The starting design was a 64-residue minibinder that had no well-defined placement on its target, a TIR domain-containing protein from Actinomycetes. All structures and changes in binding described here were computed, not measured.

Target sequence: MAEQRYLIFISYRGSDQNWATEFVYARMTEAFGADTVFKAGNALRAGESYPPVLRRQAVACPVMLVCIGPGWLDAGTPDAGRRLDSPDDWVRLEITLSLHAGNHVVPLLIGNHDEVRIPTKDQIPEDLRDLIDRQAHRLTPGAGLDVTVPMLVERLVELVPELGERRTGAAARRDATTPTPAPAPAPAPAPAPGNATPVSLSSALDAAGRPDLW

Starting design: SKKSLKEMSLSELIDLAFEKYREMGESEDYKADRKRFLEELVEYMEGKSVKEQKEFLRKFLERR

Predicted starting complex, target first:
Amino acid sequence: MAEQRYLIFISYRGSDQNWATEFVYARMTEAFGADTVFKAGNALRAGESYPPVLRRQAVACPVMLVCIGPGWLDAGTPDAGRRLDSPDDWVRLEITLSLHAGNHVVPLLIGNHDEVRIPTKDQIPEDLRDLIDRQAHRLTPGAGLDVTVPMLVERLVELVPELGERRTGAAARRDATTPTPAPAPAPAPAPAPGNATPVSLSSALDAAGRPDLW
Amino acid sequence: SKKSLKEMSLSELIDLAFEKYREMGESEDYKADRKRFLEELVEYMEGKSVKEQKEFLRKFLERR
Repeated sequence: MAEQRYLIFISYRGSDQNWATEFVYARMTEAFGADTVFKAGNALRAGESYPPVLRRQAVACPVMLVCIGPGWLDAGTPDAGRRLDSPDDWVRLEITLSLHAGNHVVPLLIGNHDEVRIPTKDQIPEDLRDLIDRQAHRLTPGAGLDVTVPMLVERLVELVPELGERRTGAAARRDATTPTPAPAPAPAPAPAPGNATPVSLSSALDAAGRPDLW
Repeated sequence: SKKSLKEMSLSELIDLAFEKYREMGESEDYKADRKRFLEELVEYMEGKSVKEQKEFLRKFLERR
């Protein structure tokens, strides 16, 4: 058993481009291992509640890749309108949470310039507007992916150095007998739980004396 | 102009709730505090719709 935490959350809209999301997932897991990459494959659970694991991972993963294909912005139905305009939309919520957490949210524009562009502020809800200020990465289907996917991988390692330690083949790249600087091996587990300050949300509510709102 | 809590989006309520959360604690690292707050918040919001999540945050904000 590994105390594996995911580092990359792949956000996507299922009705947009299923093959593109599967491609991104396959290439990211090839680069970093399956234990590093979280994909919301079961986001369409029965019922209407946003699955708790999705919220947890949207906050916890230091990187979110937002797969924006041609159908992402306007997904919806004639009767219900655009999904992105609903406050209950799961894709909207997970991106909002990741932005709030200060994570590296990277728009992936999947398609050529005629098919997909970064949305404008007028096209998206207010709580997603920080998304369009982020530096996007374009993945155009075709032979160029042999260049643009490795470029994305290198950018992600620059943003989150821990991803460099997760790379498949990382040991081979370091097998020249270079003395490794003493790593601070310190994704140190948080100090013992008893050392946590009483600032947990539960403690804050209990200190107010009435935890009756759960 | 200044919105009432009932008019605020979920994102706005999260921001206010985080500021109240920080005032009740002693931590000094803003980014770590925010991530810890959100990790805890999503646990309390398990199984709730966005409407229910907003109501929870409003009640938290209205207490002392």

The first trial, Y44→F in the binder's second helix, was predicted to leave affinity about level. The replacement removed a hydroxyl and kept the ring, but with neither version settling on the target, no contacts could be compared. The starting design remained the current lead.

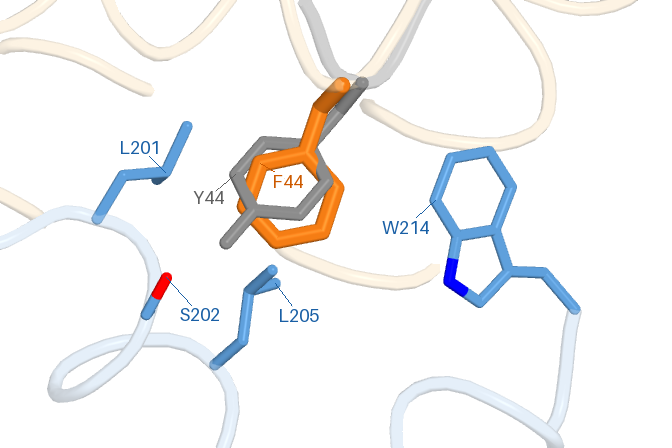
Y44→F near target L201, S202, L205 and W214, with the old side chain gray, the new one orange and target residues blue. Dashes in these pictures mark polar contacts in a single prediction; the discussion ignores those that don't recur across predictions.

As a result of M45→I/K59→Q, predicted affinity increased, and this variant became the current lead. The binder now had a definable position, with I45 in helix 2 resting against the target's R55, while Q59 in helix 3 found no consistent partner. Isoleucine may have suited the hydrocarbon stem of that arginine, but neither replacement was tested alone.

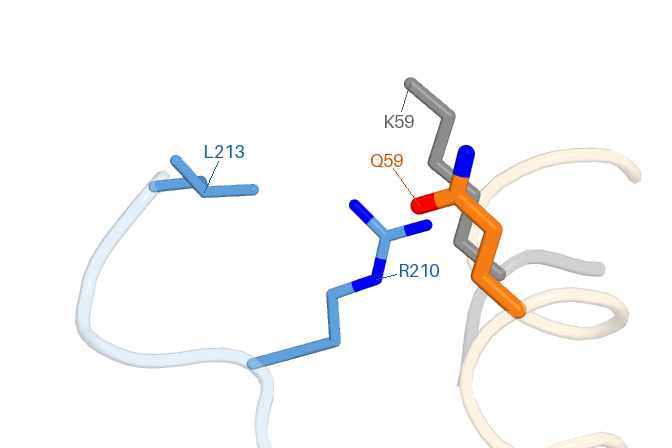
K59→Q near target R210 and L213.

R36→Q/E40→D, both in helix 2, greatly weakened predicted binding. R36 had leaned on the target's P198, and E40 had lain against target S200 and L201, hydrogen bonding to the latter's backbone. The variant had no reliable placement. Shorter side chains may have failed to reach this stretch, though the blame could not be divided.

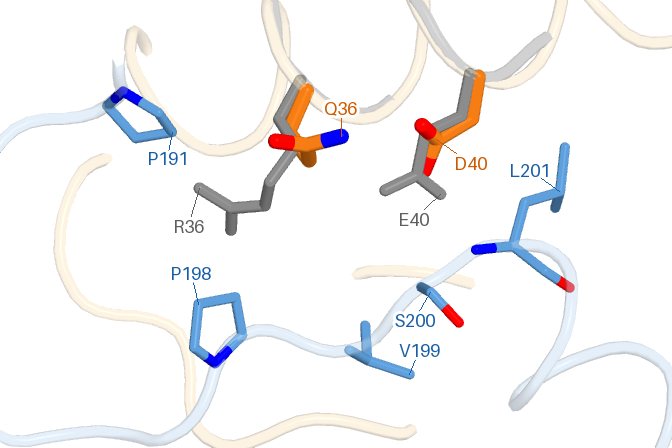
R36→Q/E40→D near target P198, V199, S200 and L201.

K48→M, in a binder loop, was expected to impair binding severely. The lysine had only grazed the target's D88 and W214, yet without it the binder lost its defined position. Its positive charge may have mattered near D88, but such faint contacts explained little.

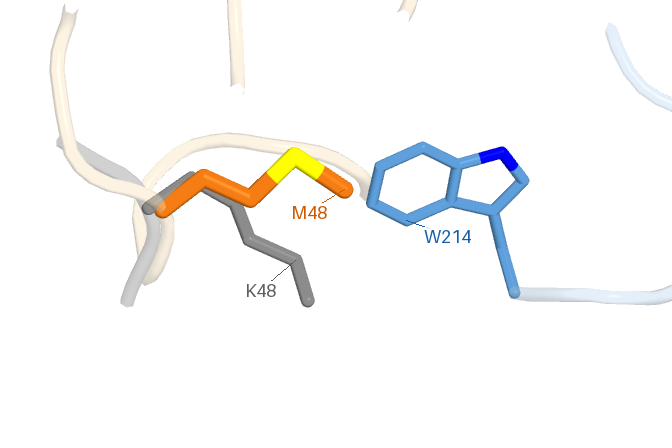
K48→M near target W214.

The E39→V variant showed a large predicted loss of affinity. This helix 2 glutamate had just brushed the target's V59 and A60, and with valine no dependable arrangement emerged. Although those neighbours are nonpolar, valine is short and branches close to the backbone, which may have cost both reach and helix stability.

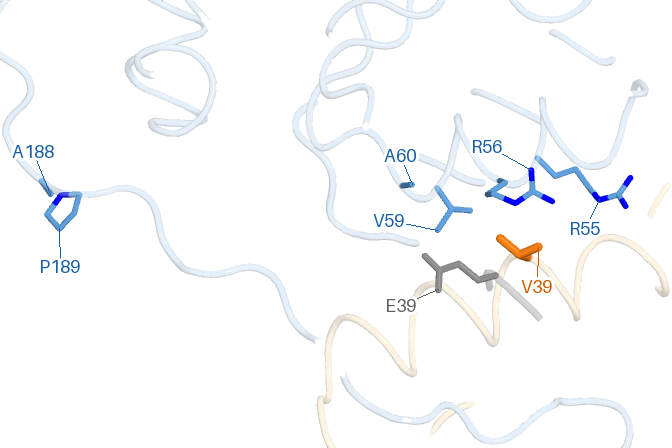
E39→V near target R56, V59 and A60.

For D29→G, in the loop before helix 2, computed affinity fell steeply. The aspartate had made no lasting contact with the target, so the interface did not explain why the variant no longer settled. Glycine may have loosened the loop that positioned the helix.

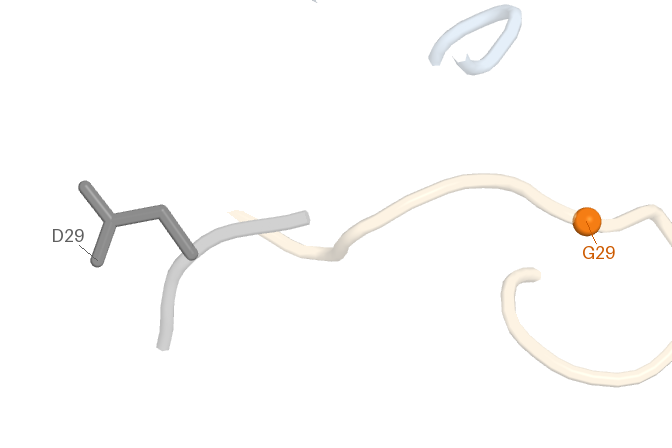
D29→G, with no target residue close enough to be drawn.

With E39→L, predicted affinity rose, and the replacement was carried forward. Where glutamate had skimmed the target's V59 and A60, leucine sat firmly against V59, although binder V42 lost its contact with target R56. The contrast with valine suggested that being nonpolar was not enough, and that leucine's length and preference for helices counted too.

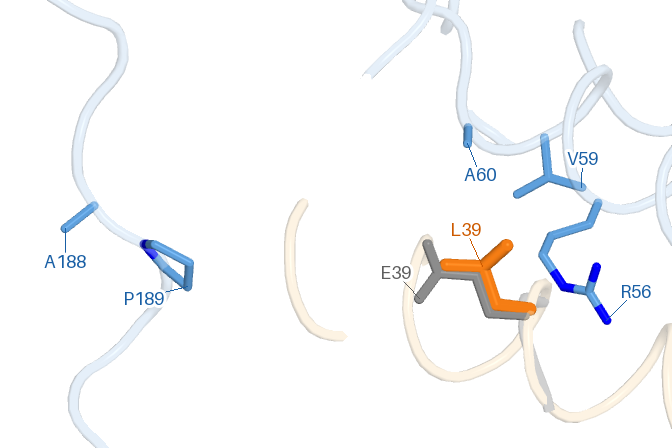
E39→L near target R56, V59 and A60.

K20→H/E46→K sharply weakened modelled binding. K20, in helix 1, had no regular target partner, whereas the loop residue E46 had rested on the target's P52. The variant found no clear position. Reversing a charge near target R55 was a plausible cause, but this trial could not exclude the histidine.

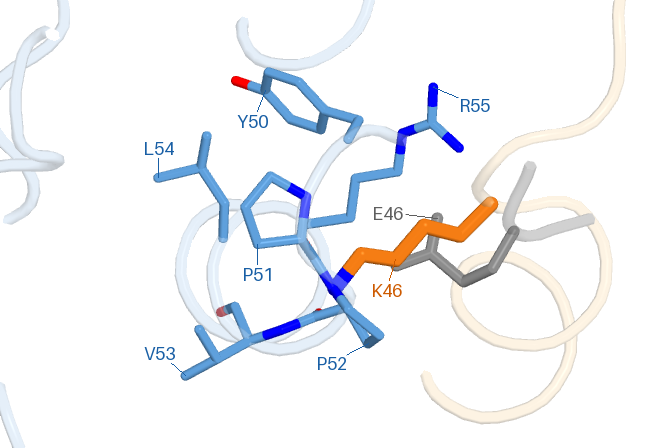
E46→K near target P52 and R55.

Y44→I was predicted to make little difference to binding, and the current lead stood. Tyrosine had touched the target's L201 and S202, hydrogen bonding to both the backbone and side chain of S202. Isoleucine kept only the L201 contact, suggesting that those hydrogen bonds added little net benefit.

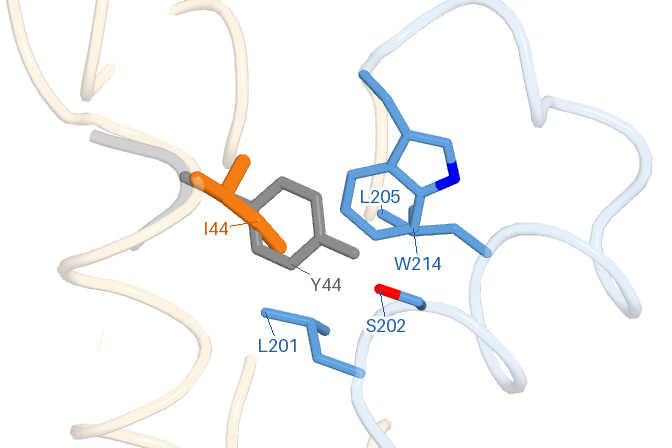
Y44→I near target L201, S202, L205 and W214.

The L38→M variant gave a large predicted gain and became the current lead. In helix 2, leucine had touched the target's V59, H100 and A101. Methionine kept the last two and exchanged V59 for L97, while binder V42 moved from target L97 to R56 and V59. The flexible, unbranched side chain probably let the two binder residues share this largely nonpolar surface more comfortably.

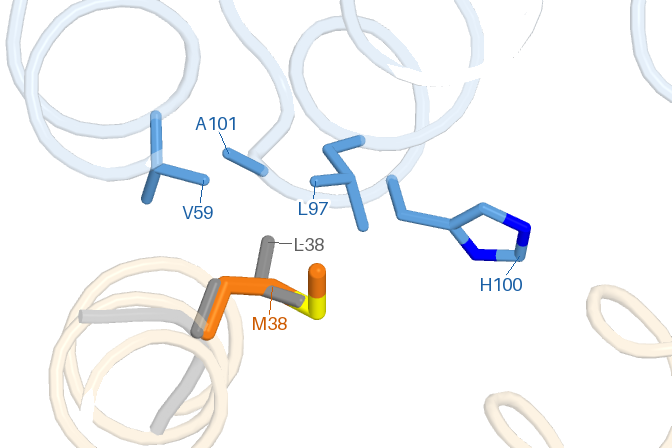
L38→M near target V59, L97, H100 and A101.

For E46→P/F56→D, predicted affinity dropped heavily. The loop proline still met the target's P52, but in helix 3 the aspartate lost the contact that phenylalanine had made with target W214. The binder shifted, gaining some nonpolar contacts while losing others, along with the hydrogen bond from its Y21 to the backbone of target V199. Either the missing ring or the altered loop could have been responsible.

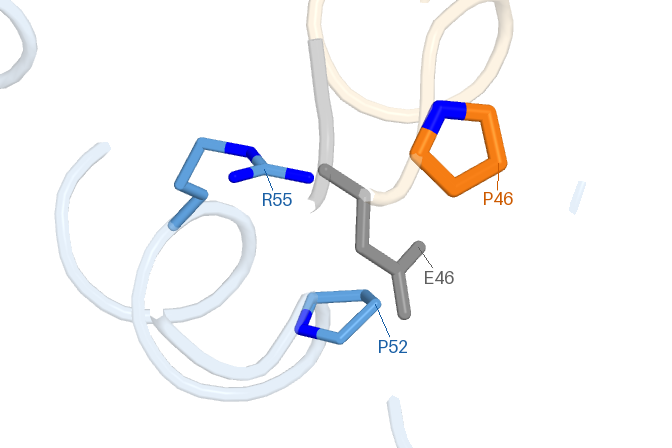
E46→P near target P52 and R55.

As a result of G25→E, computed affinity decreased greatly. This loop glycine had lightly touched the target's V199, and the glutamate variant had no settled placement. There may have been no room for a side chain, or the loop may have needed a backbone shape that glycine adopts easily.

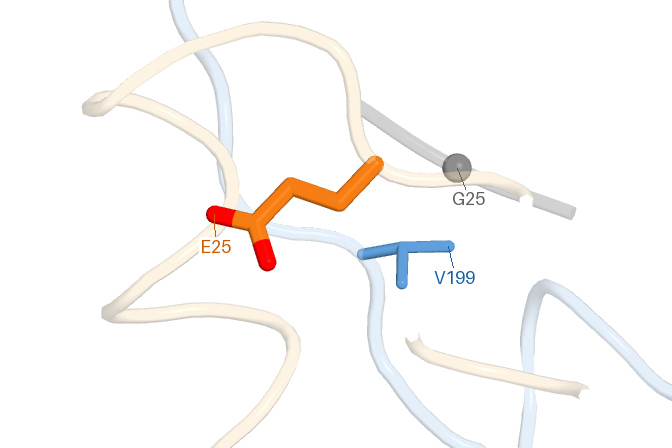
G25→E near target V199.

Y21→S/M24→W, both in helix 1, markedly weakened predicted binding. Y21 had covered the target's V199, S200 and L201 and hydrogen bonded to the V199 backbone, none of which serine maintained. Tryptophan only brushed target A204, where methionine had fitted closely. The binder moved, and new hydrogen bonds to target D88 and H100 apparently did not compensate. Lost tyrosine contacts and added bulk could both have contributed.

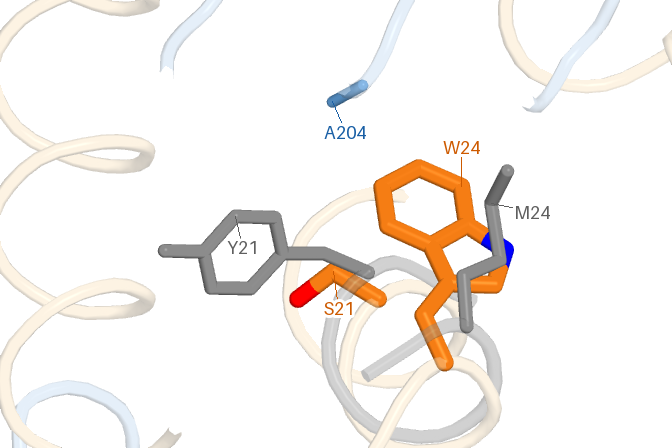
Y21→S/M24→W near target A204.

V50→S/R63→M was expected to leave binding much the same, and it was not kept. In helix 3, serine retained valine's contact with target P87 and its backbone hydrogen bond to D88, but no longer packed against D88. In the final loop, methionine lay against target L205, A208 and R210, giving up arginine's hydrogen bonds to the L205 and A208 backbones but also removing a positive charge beside R210. Gains and losses may have cancelled.

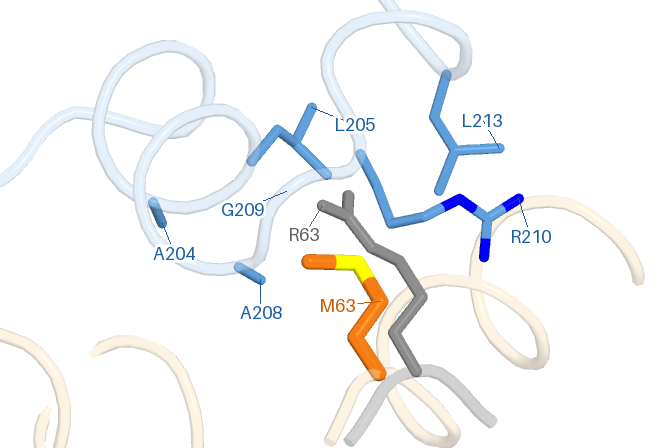
R63→M near target L205, A208 and R210.

The E46→Q variant suffered a large predicted loss. Both loop side chains rested on the target's P52, so the contacts did not account for it. Since glutamine is nearly the same shape as glutamate, the negative charge was probably what mattered, perhaps through attraction to nearby target R55. That reading also fitted the lysine and proline variants.

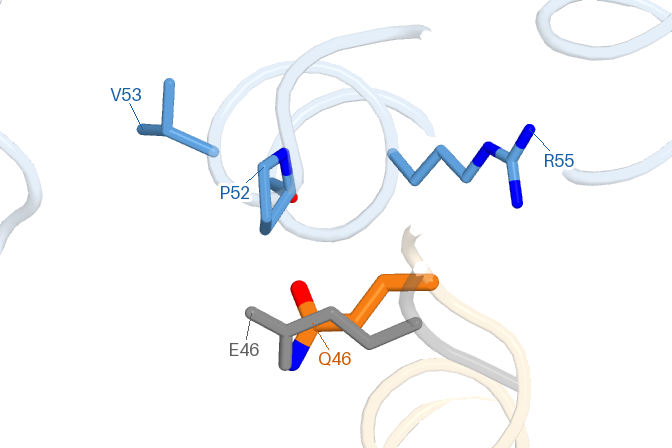
E46→Q near target P52, V53 and R55.

For V42→A, in helix 2, predicted affinity was far lower. Valine had bridged the target's R55, R56 and V59, whereas alanine touched R55 and L97. Neighbouring contacts rearranged, with binder M38 losing target L97 and binder S11 losing its hydrogen bond to target H100. Alanine was probably too small to hold this face in register.

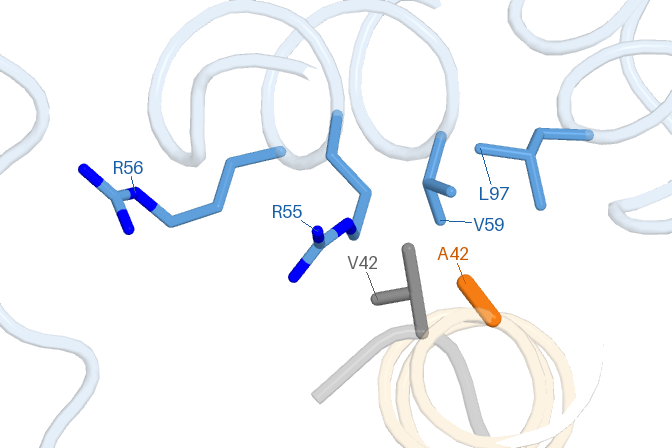
V42→A near target R55, R56, V59 and L97.

The best design overall therefore carried L38→M/E39→L/M45→I/K59→Q. It had a well-defined modelled interface and was predicted to bind far better than the start.

Final design: SKKSLKEMSLSELIDLAFEKYREMGESEDYKADRKRFMLELVEYIEGKSVKEQKEFLRQFLERR

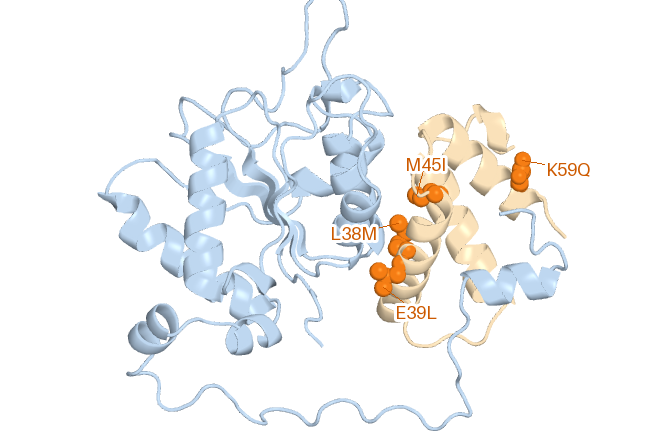
The final complex, with the target pale blue, the binder pale orange and side chains that differ from the start as orange spheres.

Taken together, the predictions favored a well-fitted nonpolar face on binder helix 2: flexible methionine at 38 against target L97, H100 and A101, leucine at 39 against target V59 and A60, and valine at 42 against target R55, R56 and V59. Around it, binder K35 hydrogen bonded to the target's V59 and A60 backbones, and binder E43 formed a salt bridge with target R56. Binder I45 and Q59 were supported only as a pair.

A second patch, target P198 to W214, was met by the long side chains of binder R36 and E40, the rings of Y21 and F56, and M24, all of which seemed worth keeping on the evidence of paired replacements. Binder position 44 accepted isoleucine, and positions 50 and 63 tolerated a joint change. The predictions argued against valine at 39, alanine at 42, removing the charge of E46 or K48, and disturbing the loop residues G25 and D29, however little they touched the target.